# Shaping a minibinder against ACP S-malonyltransferase

The target is ACP S-malonyltransferase from a Phycisphaerales bacterium, possibly a single domain of it. The site comprises a strand near its N-terminus, adjoining loops and neighboring helices. All structures and binding outcomes here are predicted from models, not measured.

Target: MSNPLVILCPGQGAQIVGMGKAWHDASPEARAVFQAADRQLGSRLGAPLSELCFSGPPERLNKTDVSQPAIFVASIACWKGLLAKWQFGEGEIPIAASAGLSLGEYSALVVAGAMSFEEGLELVTLRGRAMQDAAEASPGGMVALIGADEAQAVARARKICADPHHVIEVRPVGWRWRR

Starting 72-residue binder: VEAEARRELERAAEAFRDEDEPFIFLYLDPYNMRLYVMYTDDDGNLIFLPIDFDDDDDDDDAEEDVISRLRR

The two are predicted to dock like this:
């Protein structure tokens, strides 16, 4: 009767100065997401995350240590604003799957209810910091060591999605899915 | 953003080519109050639907159709 929903969450490259401001200004639910992010991160990024999202500067927002939490927070704010605007309660929409590109996988896990907002924000913040540190330490090199935290987050998501007592399945877009 | 959303939604629809169940696909746009939707209508047509929440006139029948399809 109802159509199940598949949600796609954007990844690195989606950031642009001004992101999330329209939702923040129009939706108390979206605003609450930005406020929670600012409380959790404080000055860890050198300025409040919301300020970096809304006002930049673009040179700071485009660094991966800022862009990863920025995209994550703006995506969740969009989702919460959407739920409120469409008058859906928490968990009322039958989500068949959510998927994300790169850091967007963490957004997808939070949307699916497999990970808390606070946990997802911490993970993308640490992911962004580690990748930025590696880029600065080896400008022409690569960053193989950072994947440990990401691999653990992916493994945790797969265990949660495989649990038969949870209704929601999470399927990453861009990966081959075997059943 | 719209072209990227369409491309990713088409890719998702192909990945979820399950003939038994019509899914609704959403692409979350973190920049502004827009949403990109893809779904198959009752006639079997694949619909790509950008929804703009910035417009104070959102009596869009297509938006209401999407909401109706999501409700139990």

The binder's first strand pairs with the target's V6 and L8, while its second helix rests against the target's W86 and F88. Each variant edits the parent, the best design so far.

## The paired strand and nearby loops

It seems that L9A+L26E+Y31L, placed in the parent, is unfavorable to predicted binding. No reliable pose emerges. The parent's L26 sits against the target's L5 and W79, where a charge is plausibly costly, but the other edits may contribute.

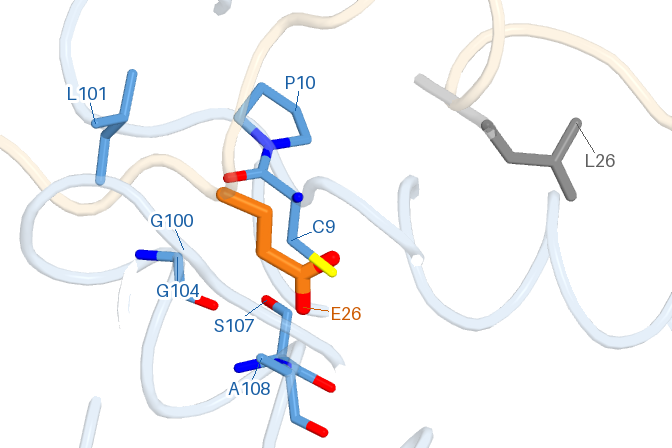
L26E, laid onto the parent's pose near target C9, P10 and L101, with the old side chain gray, the new orange and target residues blue. The close-ups each come from a single predicted structure, whose polar contacts are dashed; a bond that most other predictions lack is treated as absent in the text.

M33F+D54E+R72I in the binder: likely on par with the parent. The binder's F33 keeps the target's A22 and W23, exchanging A26 for G20 and K21. Binder position 54 stays unengaged, and I72 only grazes the target's S2.

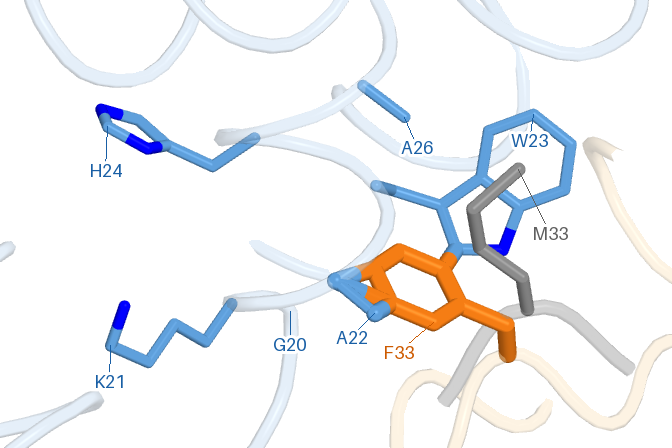
M33F beside target G20, K21, A22 and W23.

The binder with E21P is predicted to outbind the parent. This loop position shifts from the target's P4 to M1 and N3, and the binder's E19 gains a salt bridge to target R179. Proline may steady the loop leading into the paired strand. This variant becomes the parent.

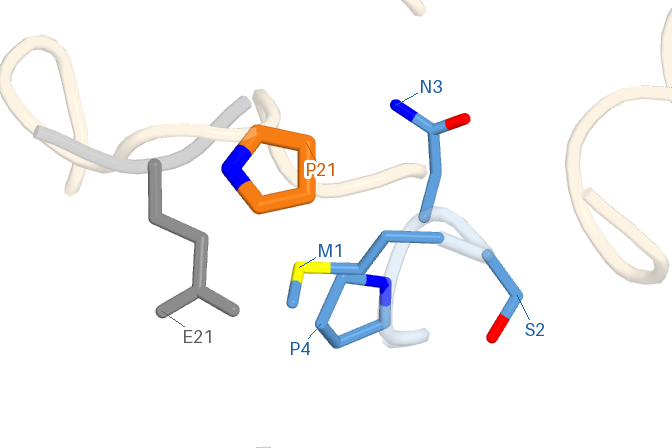
E21P beside target M1, S2, N3 and P4.

For the L26W+N32W+D54W variant, predicted binding strength shrinks. The binder's W26 adds contact with target W86, and W54 reaches target A22, W23 and A26. However, binder position 32 loses its hydrogen bond to W23, and binder L28 leaves target W79. The added bulk may displace existing packing.

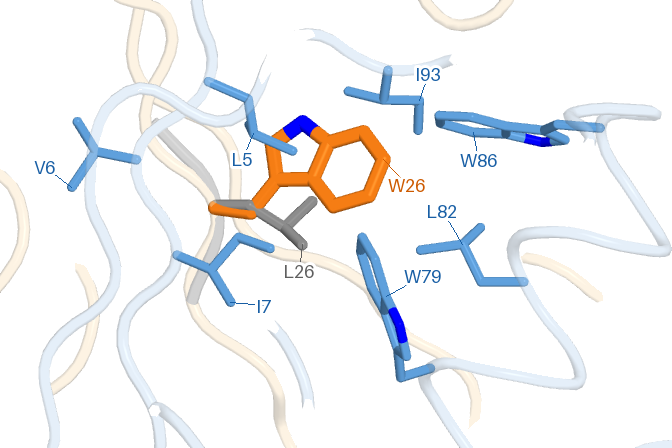
L26W among target L5, W79, L82 and W86.

## The binder's helices

Computed affinity following E10R is maintained relative to the parent. Neither side chain at this first-helix position holds a target contact. The binder's E19 loses its salt bridge, suggesting that the bridge is not decisive.

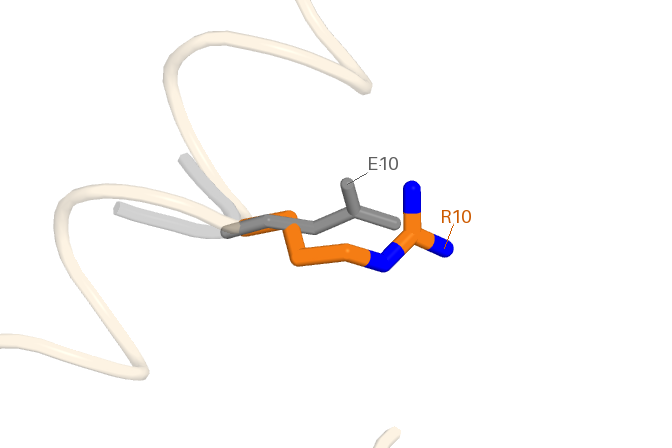
E10R, with no target residue near enough to draw.

L70P appears unfavorable to modelled binding. The leucine lies against the target's L5, W86 and F88, whereas proline makes no lasting contact. Proline probably both empties this hydrophobic patch and distorts the binder's second helix.

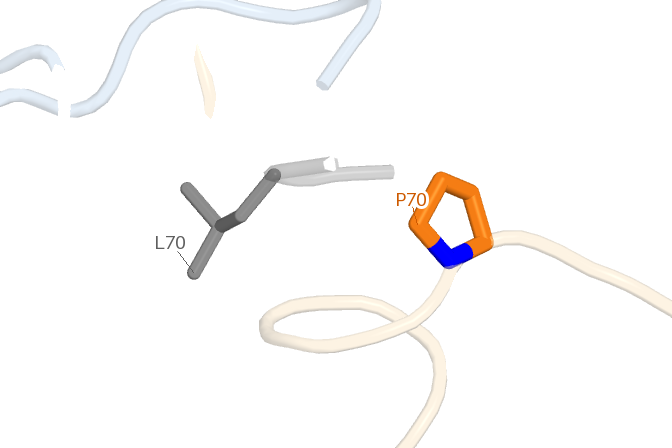
L70P, with the old binder laid onto the new pose and no target residue near enough to draw.

## The strand and its flanks

I24N+L26I+R72H in the binder: likely a poorer binder than the parent. The strand's backbone pairing survives, but binder N24 gives up packing on target N3 and L5, and I26 trades target W79 and L82 for I7 and W86. Binder H72 loses backbone bonds to target M1 and S2. Pairing alone seems insufficient to preserve the fit.

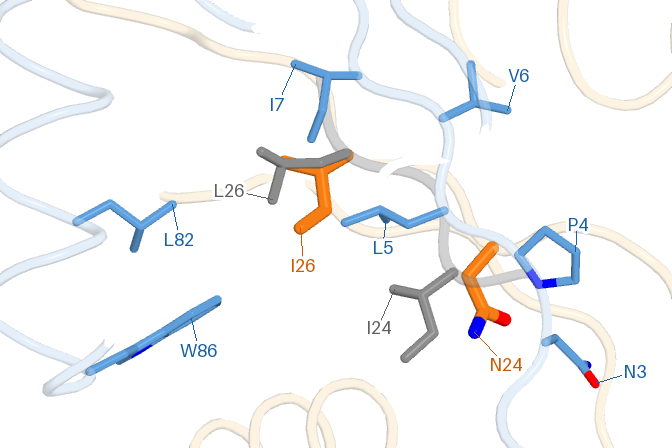
L26I and I24N near target N3, L5, I7 and W86.

The binder with A15Q is expected to match the parent. Glutamine in the first helix still touches the target's W177, and the loss of a backbone hydrogen bond to target R179 has no evident cost.

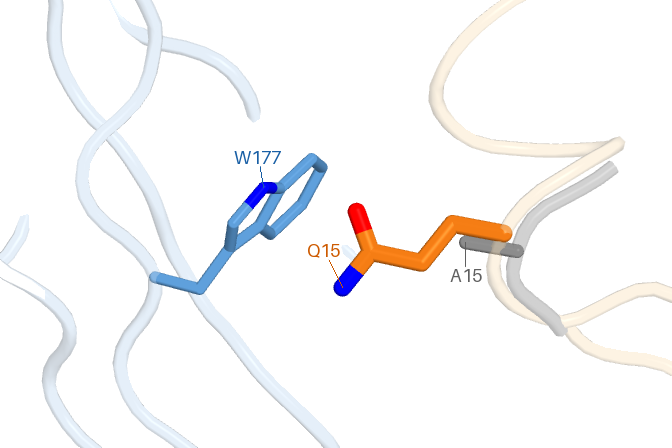
A15Q beside target W177.

For the F23E+Y31F+R69E variant, predicted binding strength shrinks sharply. The binder's F23 covers target P4, V6 and A96, while glutamate merely brushes N3 and P4. Binder F31 loses target G18, and E69 bonds differently to target N3. Losing the aromatic cover is a plausible cause, though it is not isolated.

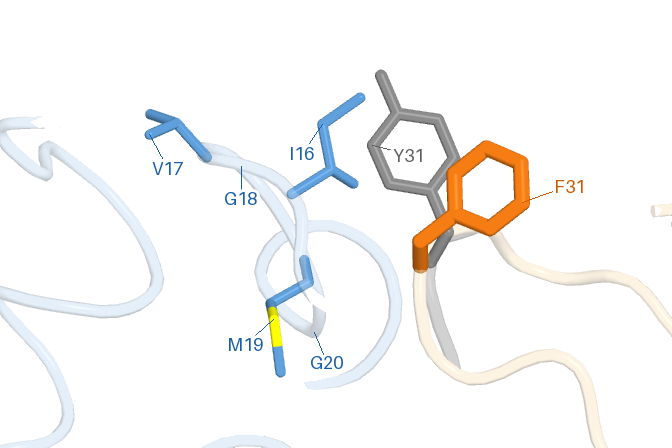
Y31F beside target I16, G18 and M19.

## The helical face and surrounding loops

Computed affinity following N32G+M33G+F53L increases over the parent's. The glycines only skim the target's A22 and W23, and binder L53 keeps W23 and K85, gains A22, and releases L82 and W86. Meanwhile binder Y27, L28 and P30 gain target P10, C78 and A14, respectively. Smaller residues may let the loop settle more closely. All three edits carry forward.

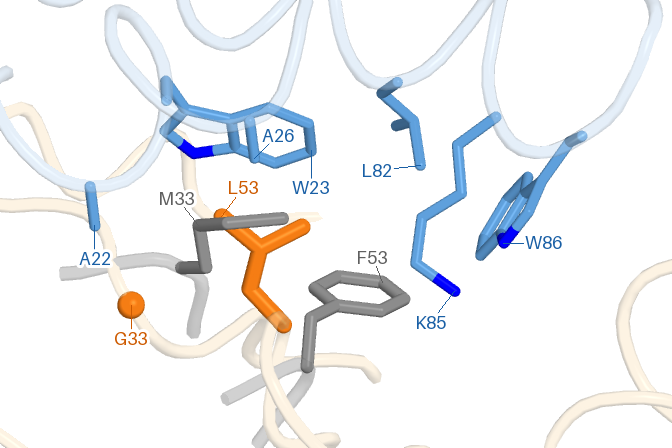
F53L and M33G near target A22, W23, K85 and W86.

It seems that L26H+Y27E+I67F is strongly unfavorable to predicted binding. The model finds no dependable pose. In the parent, L26 meets target L5, W79 and L82, Y27 meets L8 and P10, and I67 meets W86 and F88. Polar strand residues probably suit these surfaces poorly, although the larger F67 could also interfere.

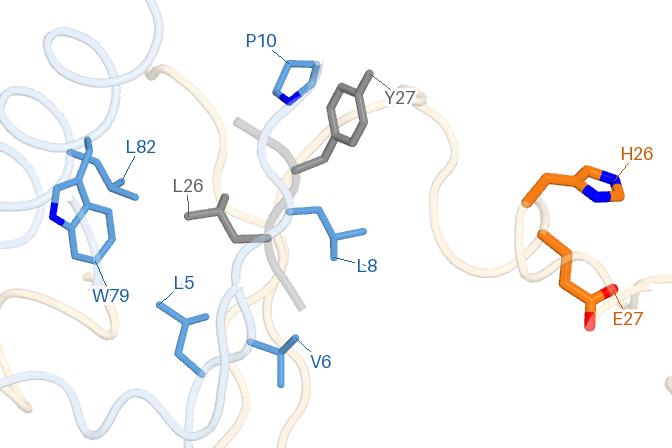
L26H and Y27E, laid onto the parent's pose near target L5, L8, P10 and W79.

E19Q+F23E+G32M in the binder: likely a far poorer binder than the parent. Binder Q19 loses the salt bridge to target R179, and M32 finds no steady partner. Binder E23 bonds to the backbone of target P4 but abandons V6 and A96. This edit again accompanies a large drop, suggesting that the position needs hydrophobic bulk.

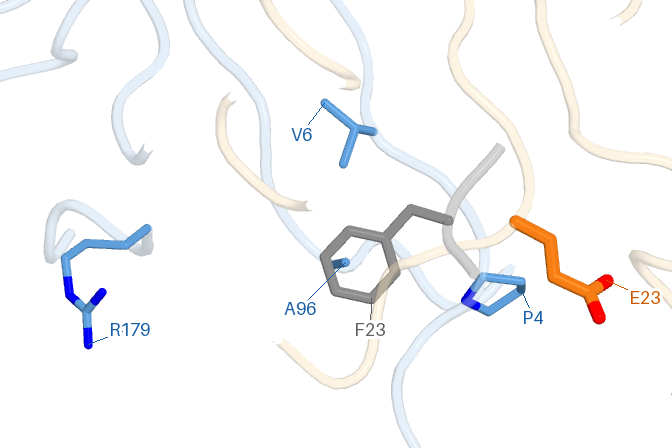
F23E near target P4, V6 and A96.

The binder with E8W+L53M+R72Y is predicted to outbind the parent. Binder W8 packs against target W175 without glutamate's hydrogen bond, M53 keeps only target W23, and Y72 retains the backbone bond to target S2. Contact between the tryptophan rings may help, but the contacts do not clearly explain the gain. This variant becomes the parent.

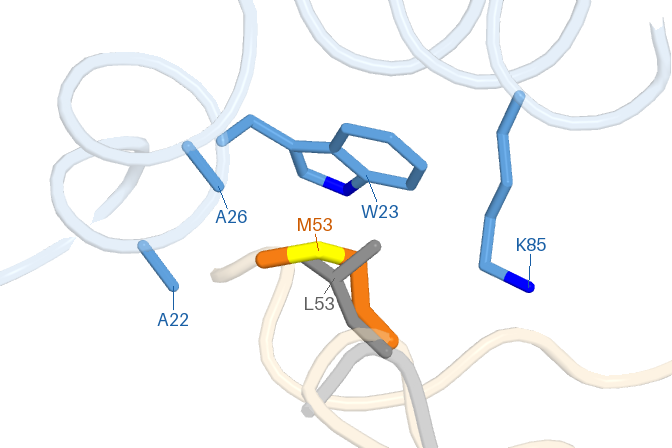
L53M near target A22, W23, A26 and K85.

## Side chains along the strand

For the W8Q+L26I+L35V variant, predicted binding strength shrinks. Binder Q8 hydrogen-bonds to target W175, and V35 keeps target W23 and L82. Binder I26 again loses target W79, while binder Y27, P30 and Y31 shed contacts. Isoleucine's branching near the backbone may shift the strand, though the other edits cloud this reading.

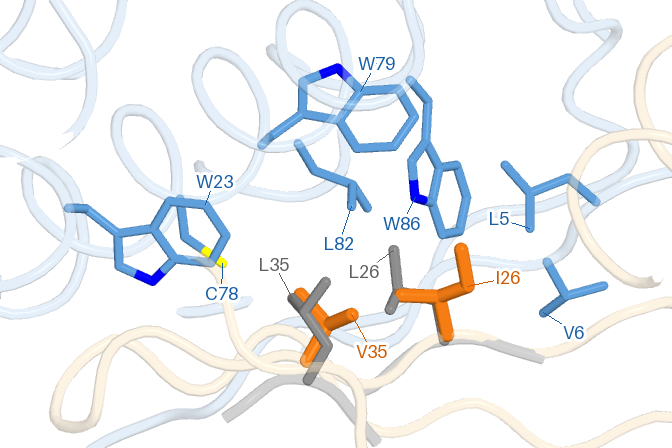
L26I and L35V among target L5, W23, W79 and L82.

Computed affinity following Y27F+L28Y+L70I decreases greatly from the parent's. Binder Y28 leaves target I7 and W79 for P10, A74, S75 and C78, losing its backbone bond to L8. Binder F27 keeps target P10 and adds L8, while I70 loses target L5. The ring at position 28 may be too large to preserve the pairing.

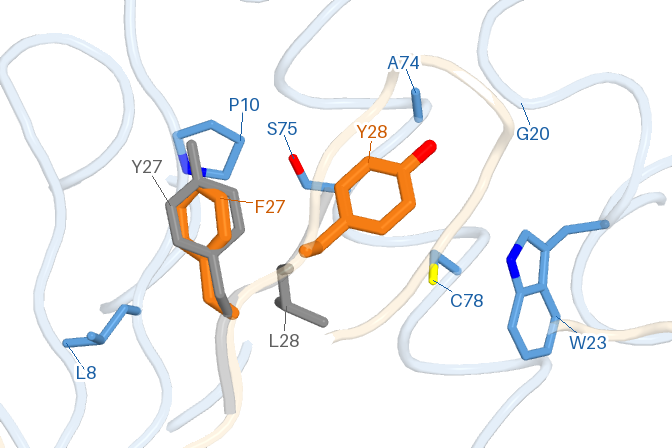
L28Y and Y27F near target L8, P10, S75 and C78.

L28M+R71Y+Y72S appears unfavorable to modelled binding. Binder M28 keeps leucine's contacts and adds target C78, while Y71 moves its hydrogen bond from the backbone of target W86 to Q87. Binder S72 loses its bond to target S2, and L70 leaves target I93. The binder's C-terminal end may therefore be the source of the loss.

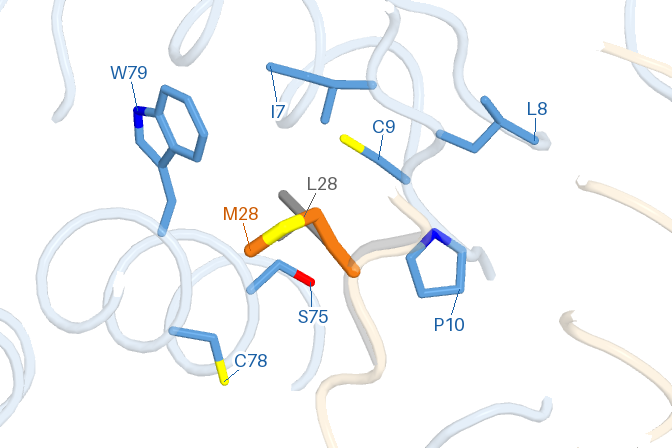
L28M among target I7, L8, C78 and W79.

## What the target wants

The best design carries E8W+E21P+N32G+M33G+F53M+R72Y. It is predicted to bind far better than the start, with a confidently modelled interface.

Best design: VEAEARRWLERAAEAFRDEDPPFIFLYLDPYGGRLYVMYTDDDGNLIFLPIDMDDDDDDDDAEEDVISRLRY

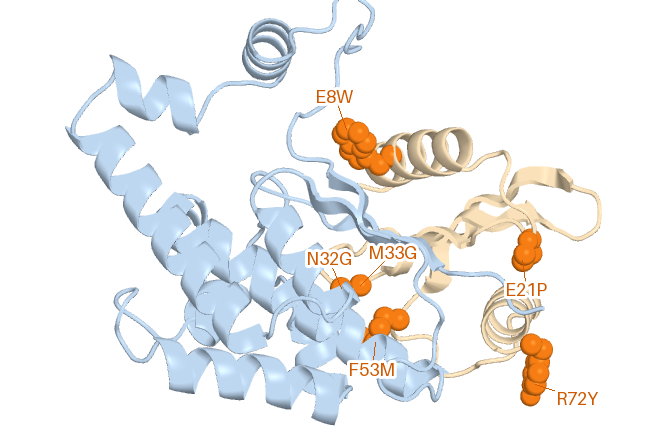
The final complex, with the target pale blue, the binder pale orange and side chains that differ from the start as orange spheres.

The predictions favor a binder whose residues 24 to 28 pair with the target's strand and present hydrophobic side chains. Binder F23 covers target V6 and A96, I24 meets L5, and leucines at 26 and 28 meet W79. In the binder's second helix, I67 and L70 cover target W86 and F88.

Around this core, the models favor proline at binder position 21. As grouped edits, they also favor glycines at 32 and 33 with an aliphatic residue at 53, and aromatics at 8 and 72. Binder positions 10 and 15 tolerate the changes tried.

The clearest thing to avoid is proline at binder position 70. Charged or polar residues at 23, 24, 26 and 27, any tested replacement of L26, and a ring at 28 also accompany weaker predicted binding, though always alongside other edits.